# Minibinder mutations against a bacterial thioesterase domain-containing protein

The target is a bacterial thioesterase domain-containing protein.

Target sequence: MTMTHELGLHLNGLEQLQIMLDQDLRCPIAKTLDIKMVEAEDGRAVFEATPDKHLYNPNYFVHGGFSATMMDFACGYASMSKIPAGKSVSTIDLKVSYHRPINKDTGLLRAEGIVTSSGKRVIFSEAKLTDQDGRLYVSATSSVLVFNLE

Starting binder sequence: GESTYQKIRRKGLSLIKSYAKYESKKATPEEAKEIWALAAKHAKAFQKELEAYRKANGIDADDVDGMTKEQTKAGRKIASRNYLEAANAVQNR

Predicted structure:
Amino acid sequence: MTMTHELGLHLNGLEQLQIMLDQDLRCPIAKTLDIKMVEAEDGRAVFEATPDKHLYNPNYFVHGGFSATMMDFACGYASMSKIPAGKSVSTIDLKVSYHRPINKDTGLLRAEGIVTSSGKRVIFSEAKLTDQDGRLYVSATSSVLVFNLE
Amino acid sequence: GESTYQKIRRKGLSLIKSYAKYESKKATPEEAKEIWALAAKHAKAFQKELEAYRKANGIDADDVDGMTKEQTKAGRKIASRNYLEAANAVQNR
């Protein structure tokens, strides 16, 4: 049983994202990390978070894995918006580039994912993590495999 | 043209109907009758809840600009929640 099964197997990816957005439905890791989808449209998804010191690495900056998780959400859900009913996506790769450190004082971060190329079996995307002033903290590229749920 | 209220109502009803149609194709005639009865019940509940929201907020159903951004978000939340309740009811029949 997956979230797609709970939402309805007849729904395409964008329809699923719209219901998730409207009902604030989050998968378990998004709840744990307090990552929220705030926008979803064809080929694009946006997530927000305000990380605090509980997400720090040993140097007391927000852990790069948290940032990578935000990038994976942005890329993956943007890609999910492109798929027809009965299919899902699974990440093949995620390449993350860290431009600036993040700490508790950085504030609200936006992760915007955009599909760059959509094929039948593989979708390519990119994402950027910015603050409210538009300052770039993290960038990423990703590809996902499109597979049948049955 | 179609107002934001009318669009939310139409799309919400369409979600419930499309789910019932999808499930009824895989069902016996008796099961299909039950599925459509549940869909009708939840469609009625959705319309009642959305209309109550409209009245409580002074929304003119025919005004293309009659809903704020916040009201539009609330209306879509009513529609998607009632859809999920309908889907759950059909799955657990």

All structures and outcomes here are computed rather than measured, with the effect of each sequence change inferred from a prediction of the complex.

## The binder's third helix and the target's Ile19, Asp22 and Gln23

What does R76L/Y83V/L84Y/Q91I do to the starting binder?

It is predicted to impair binding severely, so the start remains the parent sequence, the one on which the next design is built. In the parent, the binder's Arg76 forms a salt bridge with the target's Asp22. Its Tyr83 hydrogen-bonds to the backbone of target Leu7 and rests against His10, Leu11 and Ile19, while its Leu84 meets target Ile19 and Gln23. The variant cannot be placed reliably, plausibly because leucine lacks arginine's charge and valine lacks tyrosine's reach and hydroxyl.

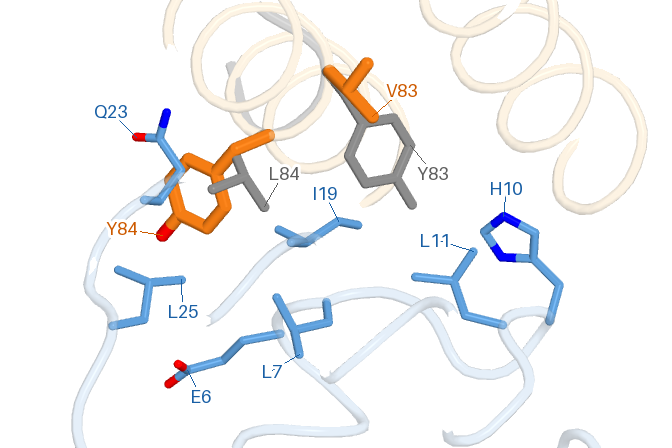
Y83V/L84Y is overlaid on the parent's pose, with old side chains in gray, new ones in orange and target residues, including Leu7, His10 and Ile19, in blue. Dashes in these pictures mark polar contacts in a single prediction; a bond that most other predictions lack is treated as absent in the text.

How do two leucines, K77L/S80L, fare on the same helix?

This design is a far poorer predicted binder, with no dependable position on the target. In the parent, the binder's Lys77 hydrogen-bonds through its backbone to the target's Gln23, and its Ser80 bonds to that glutamine while nestling against target Ile19. A backbone bond can survive a change of side chain, so replacing the small, polar serine is the likelier cause.

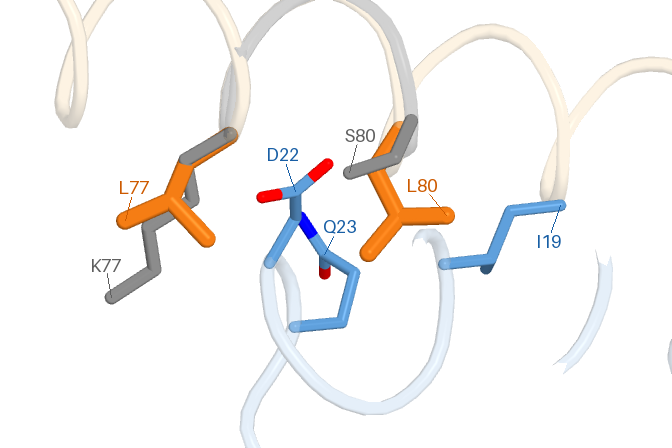
K77L/S80L is overlaid on the parent's pose beside target Ile19, Asp22 and Gln23.

What happens with L15N/R76K/K77Q/Q91I?

The design scores below the parent sequence, and its placement is uncertain. The binder's Leu15, on the first helix, only grazes target Leu11 in the parent, as its Gln91 does target His5 and Glu6. Lysine at 76 keeps the positive charge that faces target Asp22, so keeping that charge is not enough in this combination.

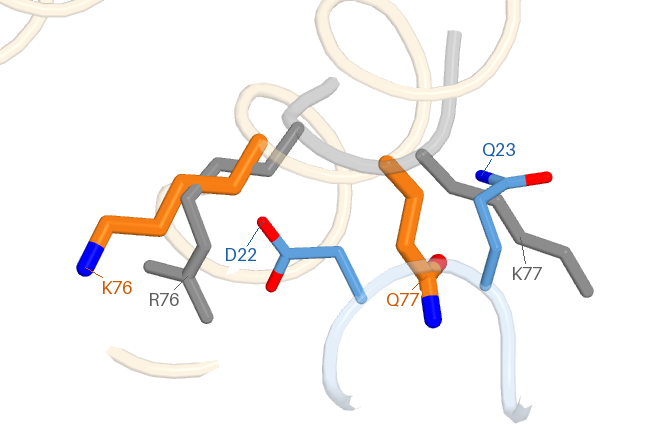
R76K/K77Q appears with target Asp22 and Gln23.

What is the effect of S80D/L84F?

The pair is predicted to be very harmful, and no clear binding arrangement emerges. The binder's Ser80 and Leu84 both lie against target Ile19 and Gln23 in the parent. Aspartate would bring a charge close to that hydrophobic isoleucine, and phenylalanine may be too bulky for leucine's space, but the two effects cannot be separated.

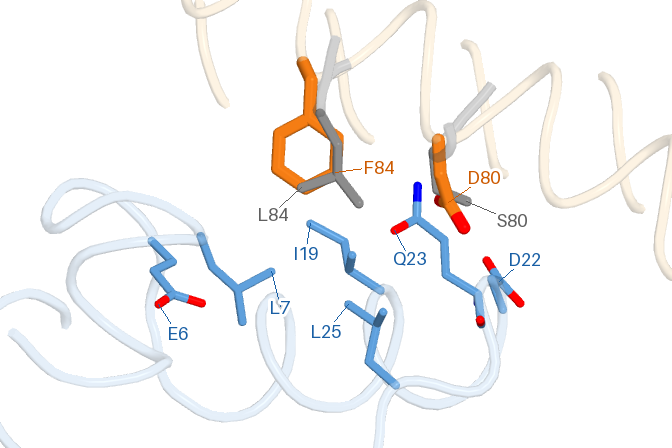
S80D/L84F is shown near target Ile19, Asp22 and Gln23.

## The target's His10 loop and the helix beside it

How does Y19M/Y22W/K77V/Q91S compare with the start?

It is a better predicted binder and becomes the parent sequence. On the binder's first helix, Met19 takes over tyrosine's contact with target His10, and Trp22 likewise covers target Leu9 and His10. The binder's Val77 keeps the backbone bond to target Gln23 and adds contact with Asp22, while its Ser80 stops packing against that glutamine and its Ser91 has no lasting partner. Tryptophan's broader ring may suit the loop, though no single mutation can take the credit.

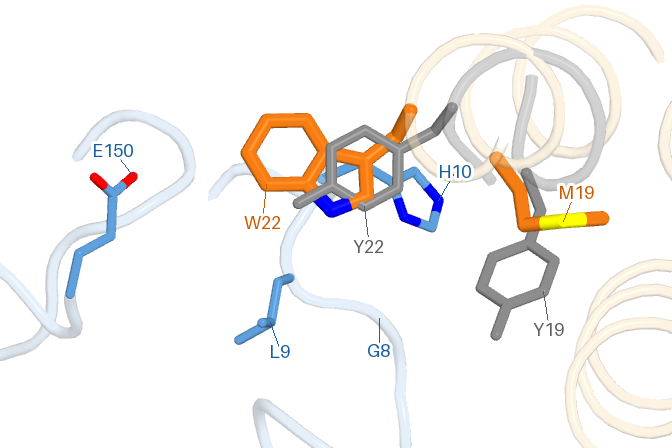
Y19M/Y22W is shown with target Gly8, Leu9 and His10.

What follows from S18G/V77K?

Predicted binding is essentially unchanged, and the parent sequence stays. Binder position 18 only brushes target His10, whether as serine or glycine. Lysine at 77 gives up valine's contact with target Asp22 but retains the backbone bond to Gln23, which suggests that the extra contact matters little.

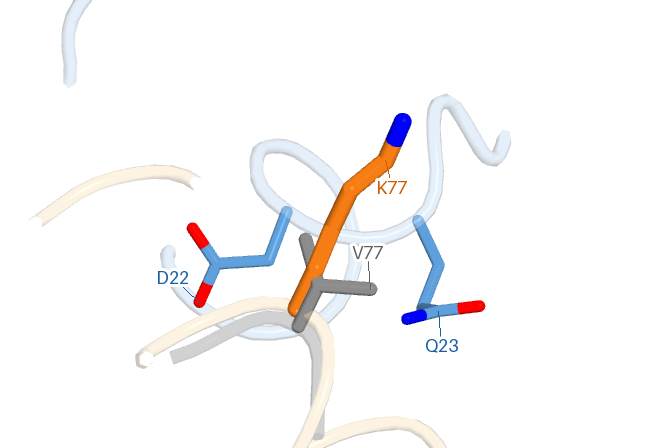
V77K appears beside target Asp22 and Gln23.

Where does K73Y/R81Y/Y83H/L84M leave the design?

It is predicted to bind far worse, without a trustworthy fit. The binder's Lys73 and Arg81 have little contact to lose. Its Tyr83, however, hydrogen-bonds to both the target's Leu7 backbone and His10 in the parent, and its Leu84 leans on target Ile19. Histidine is aromatic but shorter than tyrosine, so it may be unable to span the same partners.

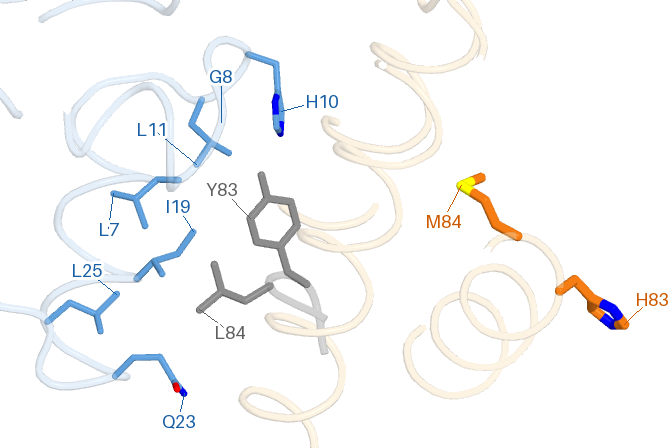
Y83H/L84M is superimposed on the parent's pose, with target Leu7, His10, Leu11 and Ile19.

How does the binder respond to L15H/M19Q/R76N/R81T?

These mutations are predicted to impair binding. The binder's Gln19 still lies against target His10, its His15 stays peripheral, and its Thr81 even gains a hydrogen bond to target Gln23. Against that, its Asn76 hardly reaches target Asp22, losing arginine's salt bridge, and its Val77 also loses contact there. The looser hold on that aspartate may outweigh the new bond.

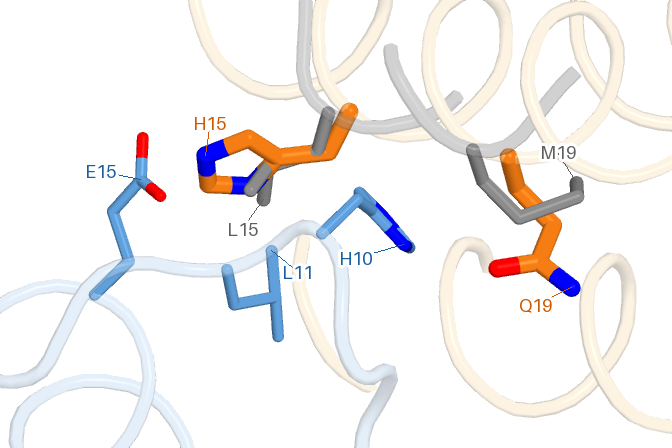
L15H/M19Q is shown with target His10, Leu11 and Glu15.

What comes of W22N/R81Y?

The design scores far below the parent sequence and has no well-defined placement. A small, polar asparagine probably cannot cover target Leu9 and His10 as the binder's Trp22 does. The binder's Arg81 only skims target Gln23, but tyrosine there also features in an earlier poorly scoring design and may share the blame.

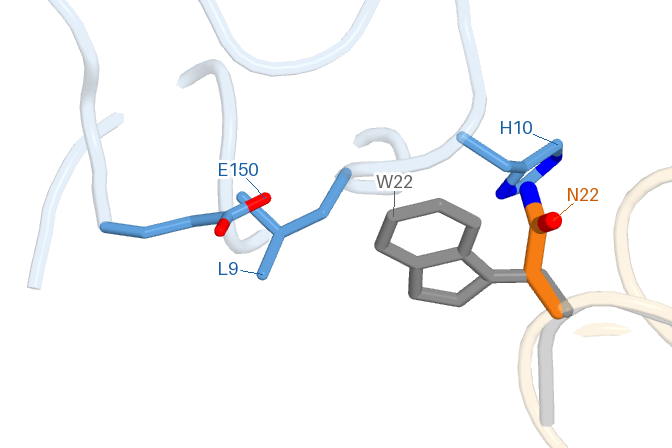
W22N is overlaid on the parent's pose near target Leu9 and His10.

And what of W22Y/R76L/S80D/L84S?

This is also a far poorer predicted binder, and its contacts are unresolved. Tyrosine at 22 meets target Leu9 and His10 in the starting design, so suspicion falls mainly on the binder's third helix. There the mutations remove the charge paired with target Asp22, replace the serine bonded to target Gln23 and take a hydrophobic partner from target Ile19.

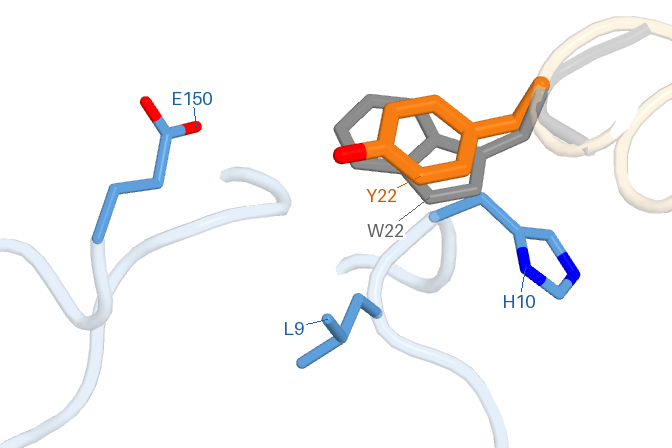
W22Y is superimposed on the parent's pose beside target Leu9 and His10.

## The target's N-terminal stretch, His5 to Gly8

What does V77K/A87Y change?

It is predicted to improve binding, and both mutations pass into the parent sequence. The binder's Ala87 has no steady contact, whereas Tyr87 hydrogen-bonds to the backbone of target His5 and lies along Glu6, Leu7 and Gly8. The binder's Lys77 again keeps just its backbone bond to target Gln23. Since V77K appears earlier in a design with no net change, the gain probably comes from tyrosine reaching a further patch of the target.

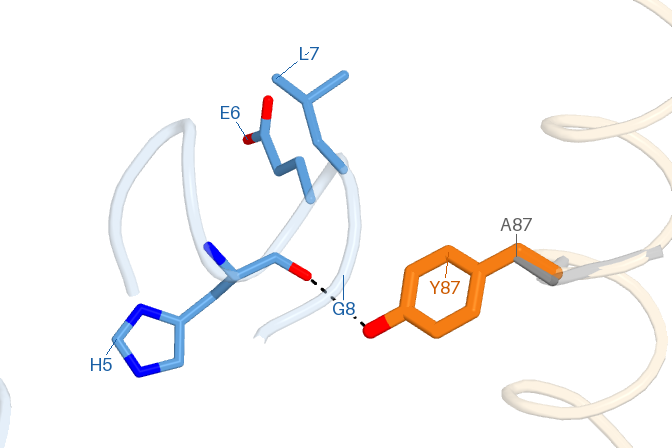
A87Y is shown with target His5, Glu6, Leu7 and Gly8.

How does R81L/Y87R perform?

It is predicted to be very harmful, leaving the binder's position in doubt. Arginine is long and can donate hydrogen bonds, but its flexible, charged side chain may be a poor substitute for the flat ring lying along target Glu6 to Gly8. The binder's Arg81 has only a glancing contact with target Gln23, although a cost from R81L cannot be excluded.

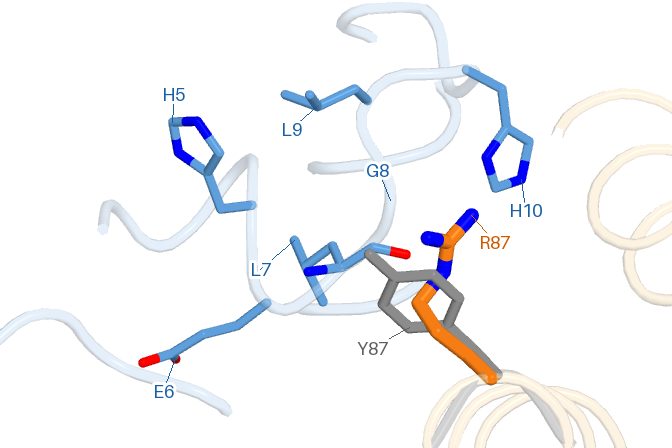
Y87R is overlaid on the parent's pose alongside target His5 through His10.

## The binder's third helix from position 76 to 91

What is the result of R76A/R81L/Y83N/L84K?

The design is predicted to bind far worse, and no reliable complex emerges. Alanine is probably too short to replace the binder's Arg76 against target Asp22. Asparagine at 83 removes the ring that meets target His10, Leu11 and Ile19, while lysine at 84 would set a charge against that isoleucine. Together they likely dismantle the hydrophobic center of the interface.

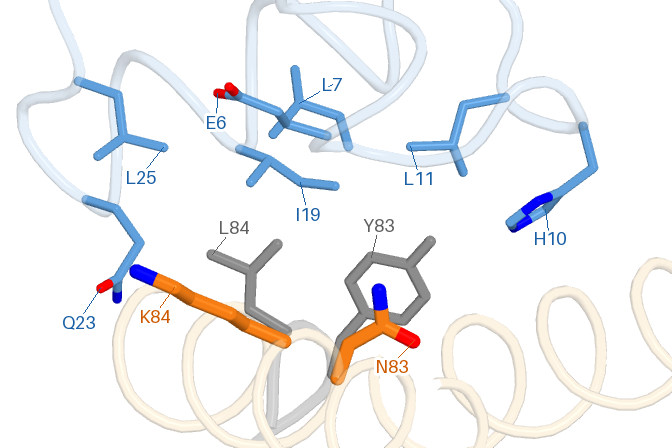
Y83N/L84K is superimposed on the parent's pose, with target Leu7, His10, Leu11 and Ile19.

How does R76Y/L84I measure up?

It scores below the parent sequence. The binder's Ile84 keeps leucine's contact with target Ile19 and also meets Gln23, and its Lys11 gains a hydrogen bond to target Gln18. Its Tyr76, however, only grazes target Asp22, where arginine sits closely. That loss, or isoleucine's lesser taste for helices, may explain why added contacts bring no net gain.

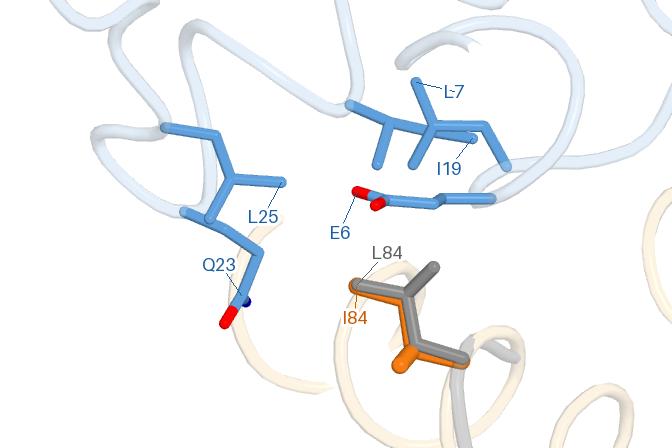
L84I appears with target Leu7, Ile19 and Gln23.

What does K77Y/S91Q do?

The pair is predicted to be helpful, and this design becomes the parent sequence. The binder's Tyr77 preserves the backbone bond to target Gln23 and also rests against that residue, as the binder's Ser80 once again does. Binder position 91 has no stable contact before or after. A snugger enclosure of target Gln23 is therefore the likely explanation, though K77Y is not tested alone.

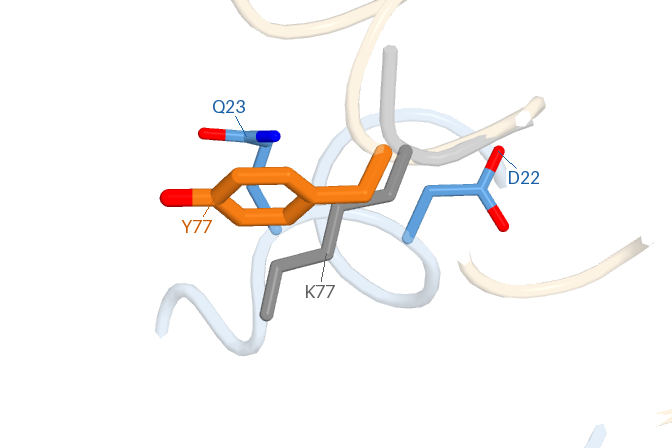
K77Y is shown beside target Asp22 and Gln23.

What happens under Y77L/Y83F/L84N/Y87D?

The set is predicted to impair binding greatly, with no convincing placement, and is not carried forward. Phenylalanine at binder position 83 keeps the ring but lacks the hydroxyl for hydrogen bonding to target Leu7 and His10. The other mutations remove a ring from target Gln23, a leucine from target Leu7, Ile19 and Gln23, and a ring from the target's N-terminal stretch. Any of these losses could contribute.

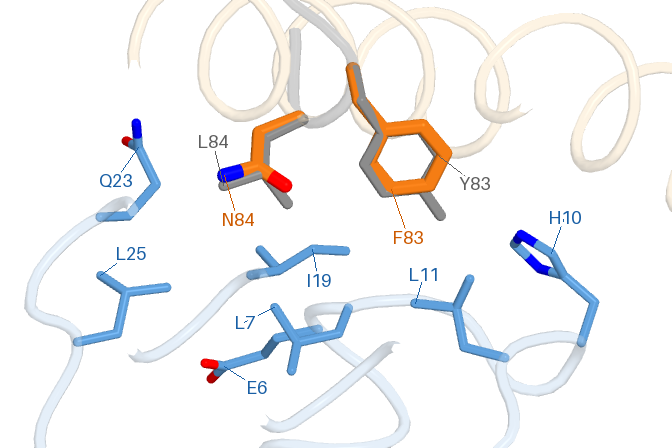
Y83F/L84N is overlaid on the parent's pose near target Leu7, His10, Ile19 and Gln23.

## The whole interface

The best design carries Y19M/Y22W/K77Y/A87Y relative to the start. It is a far better predicted binder, with a confidently modelled interface.

Final binder sequence: GESTYQKIRRKGLSLIKSMAKWESKKATPEEAKEIWALAAKHAKAFQKELEAYRKANGIDADDVDGMTKEQTKAGRYIASRNYLEAYNAVQNR

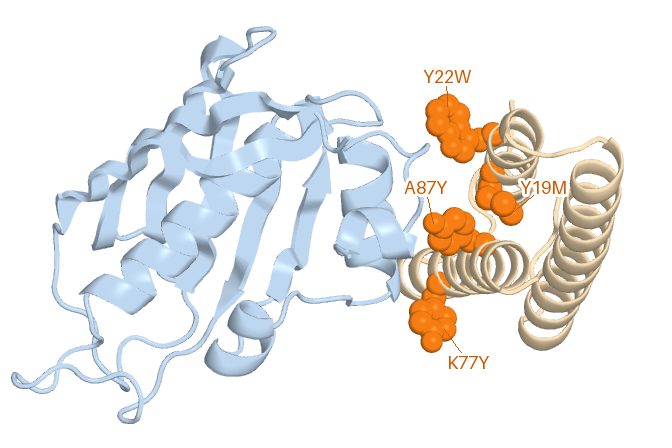
The final complex shows the target in pale blue and the binder in pale orange, with side chains that differ from the start as orange spheres.

What does this target want from a binder?

The predictions favor an interface carried by the binder's third helix. At its center, Tyr83 offers a ring to target His10, Leu11 and Ile19 and hydrogen bonds to the Leu7 backbone and His10. Beside it, the binder's Leu84 supplies a medium-sized hydrophobic side chain and its Ser80 a small, polar partner for target Gln23. Tyrosines at binder positions 77 and 87 extend the surface to target Gln23 and to His5 through Gly8, and arginine at 76 faces target Asp22. On the first helix, the favored pair is Met19 and a large aromatic Trp22, both against target His10.

The predictions disfavor bulk or negative charge at binder position 80, a small polar residue at 22 and a charged one at 87. Every design that replaces the binder's Arg76, Tyr83 or Leu84 also scores below its parent, even with similar chemistry. Because these mutations always come in combination, the preference at any one position remains an inference.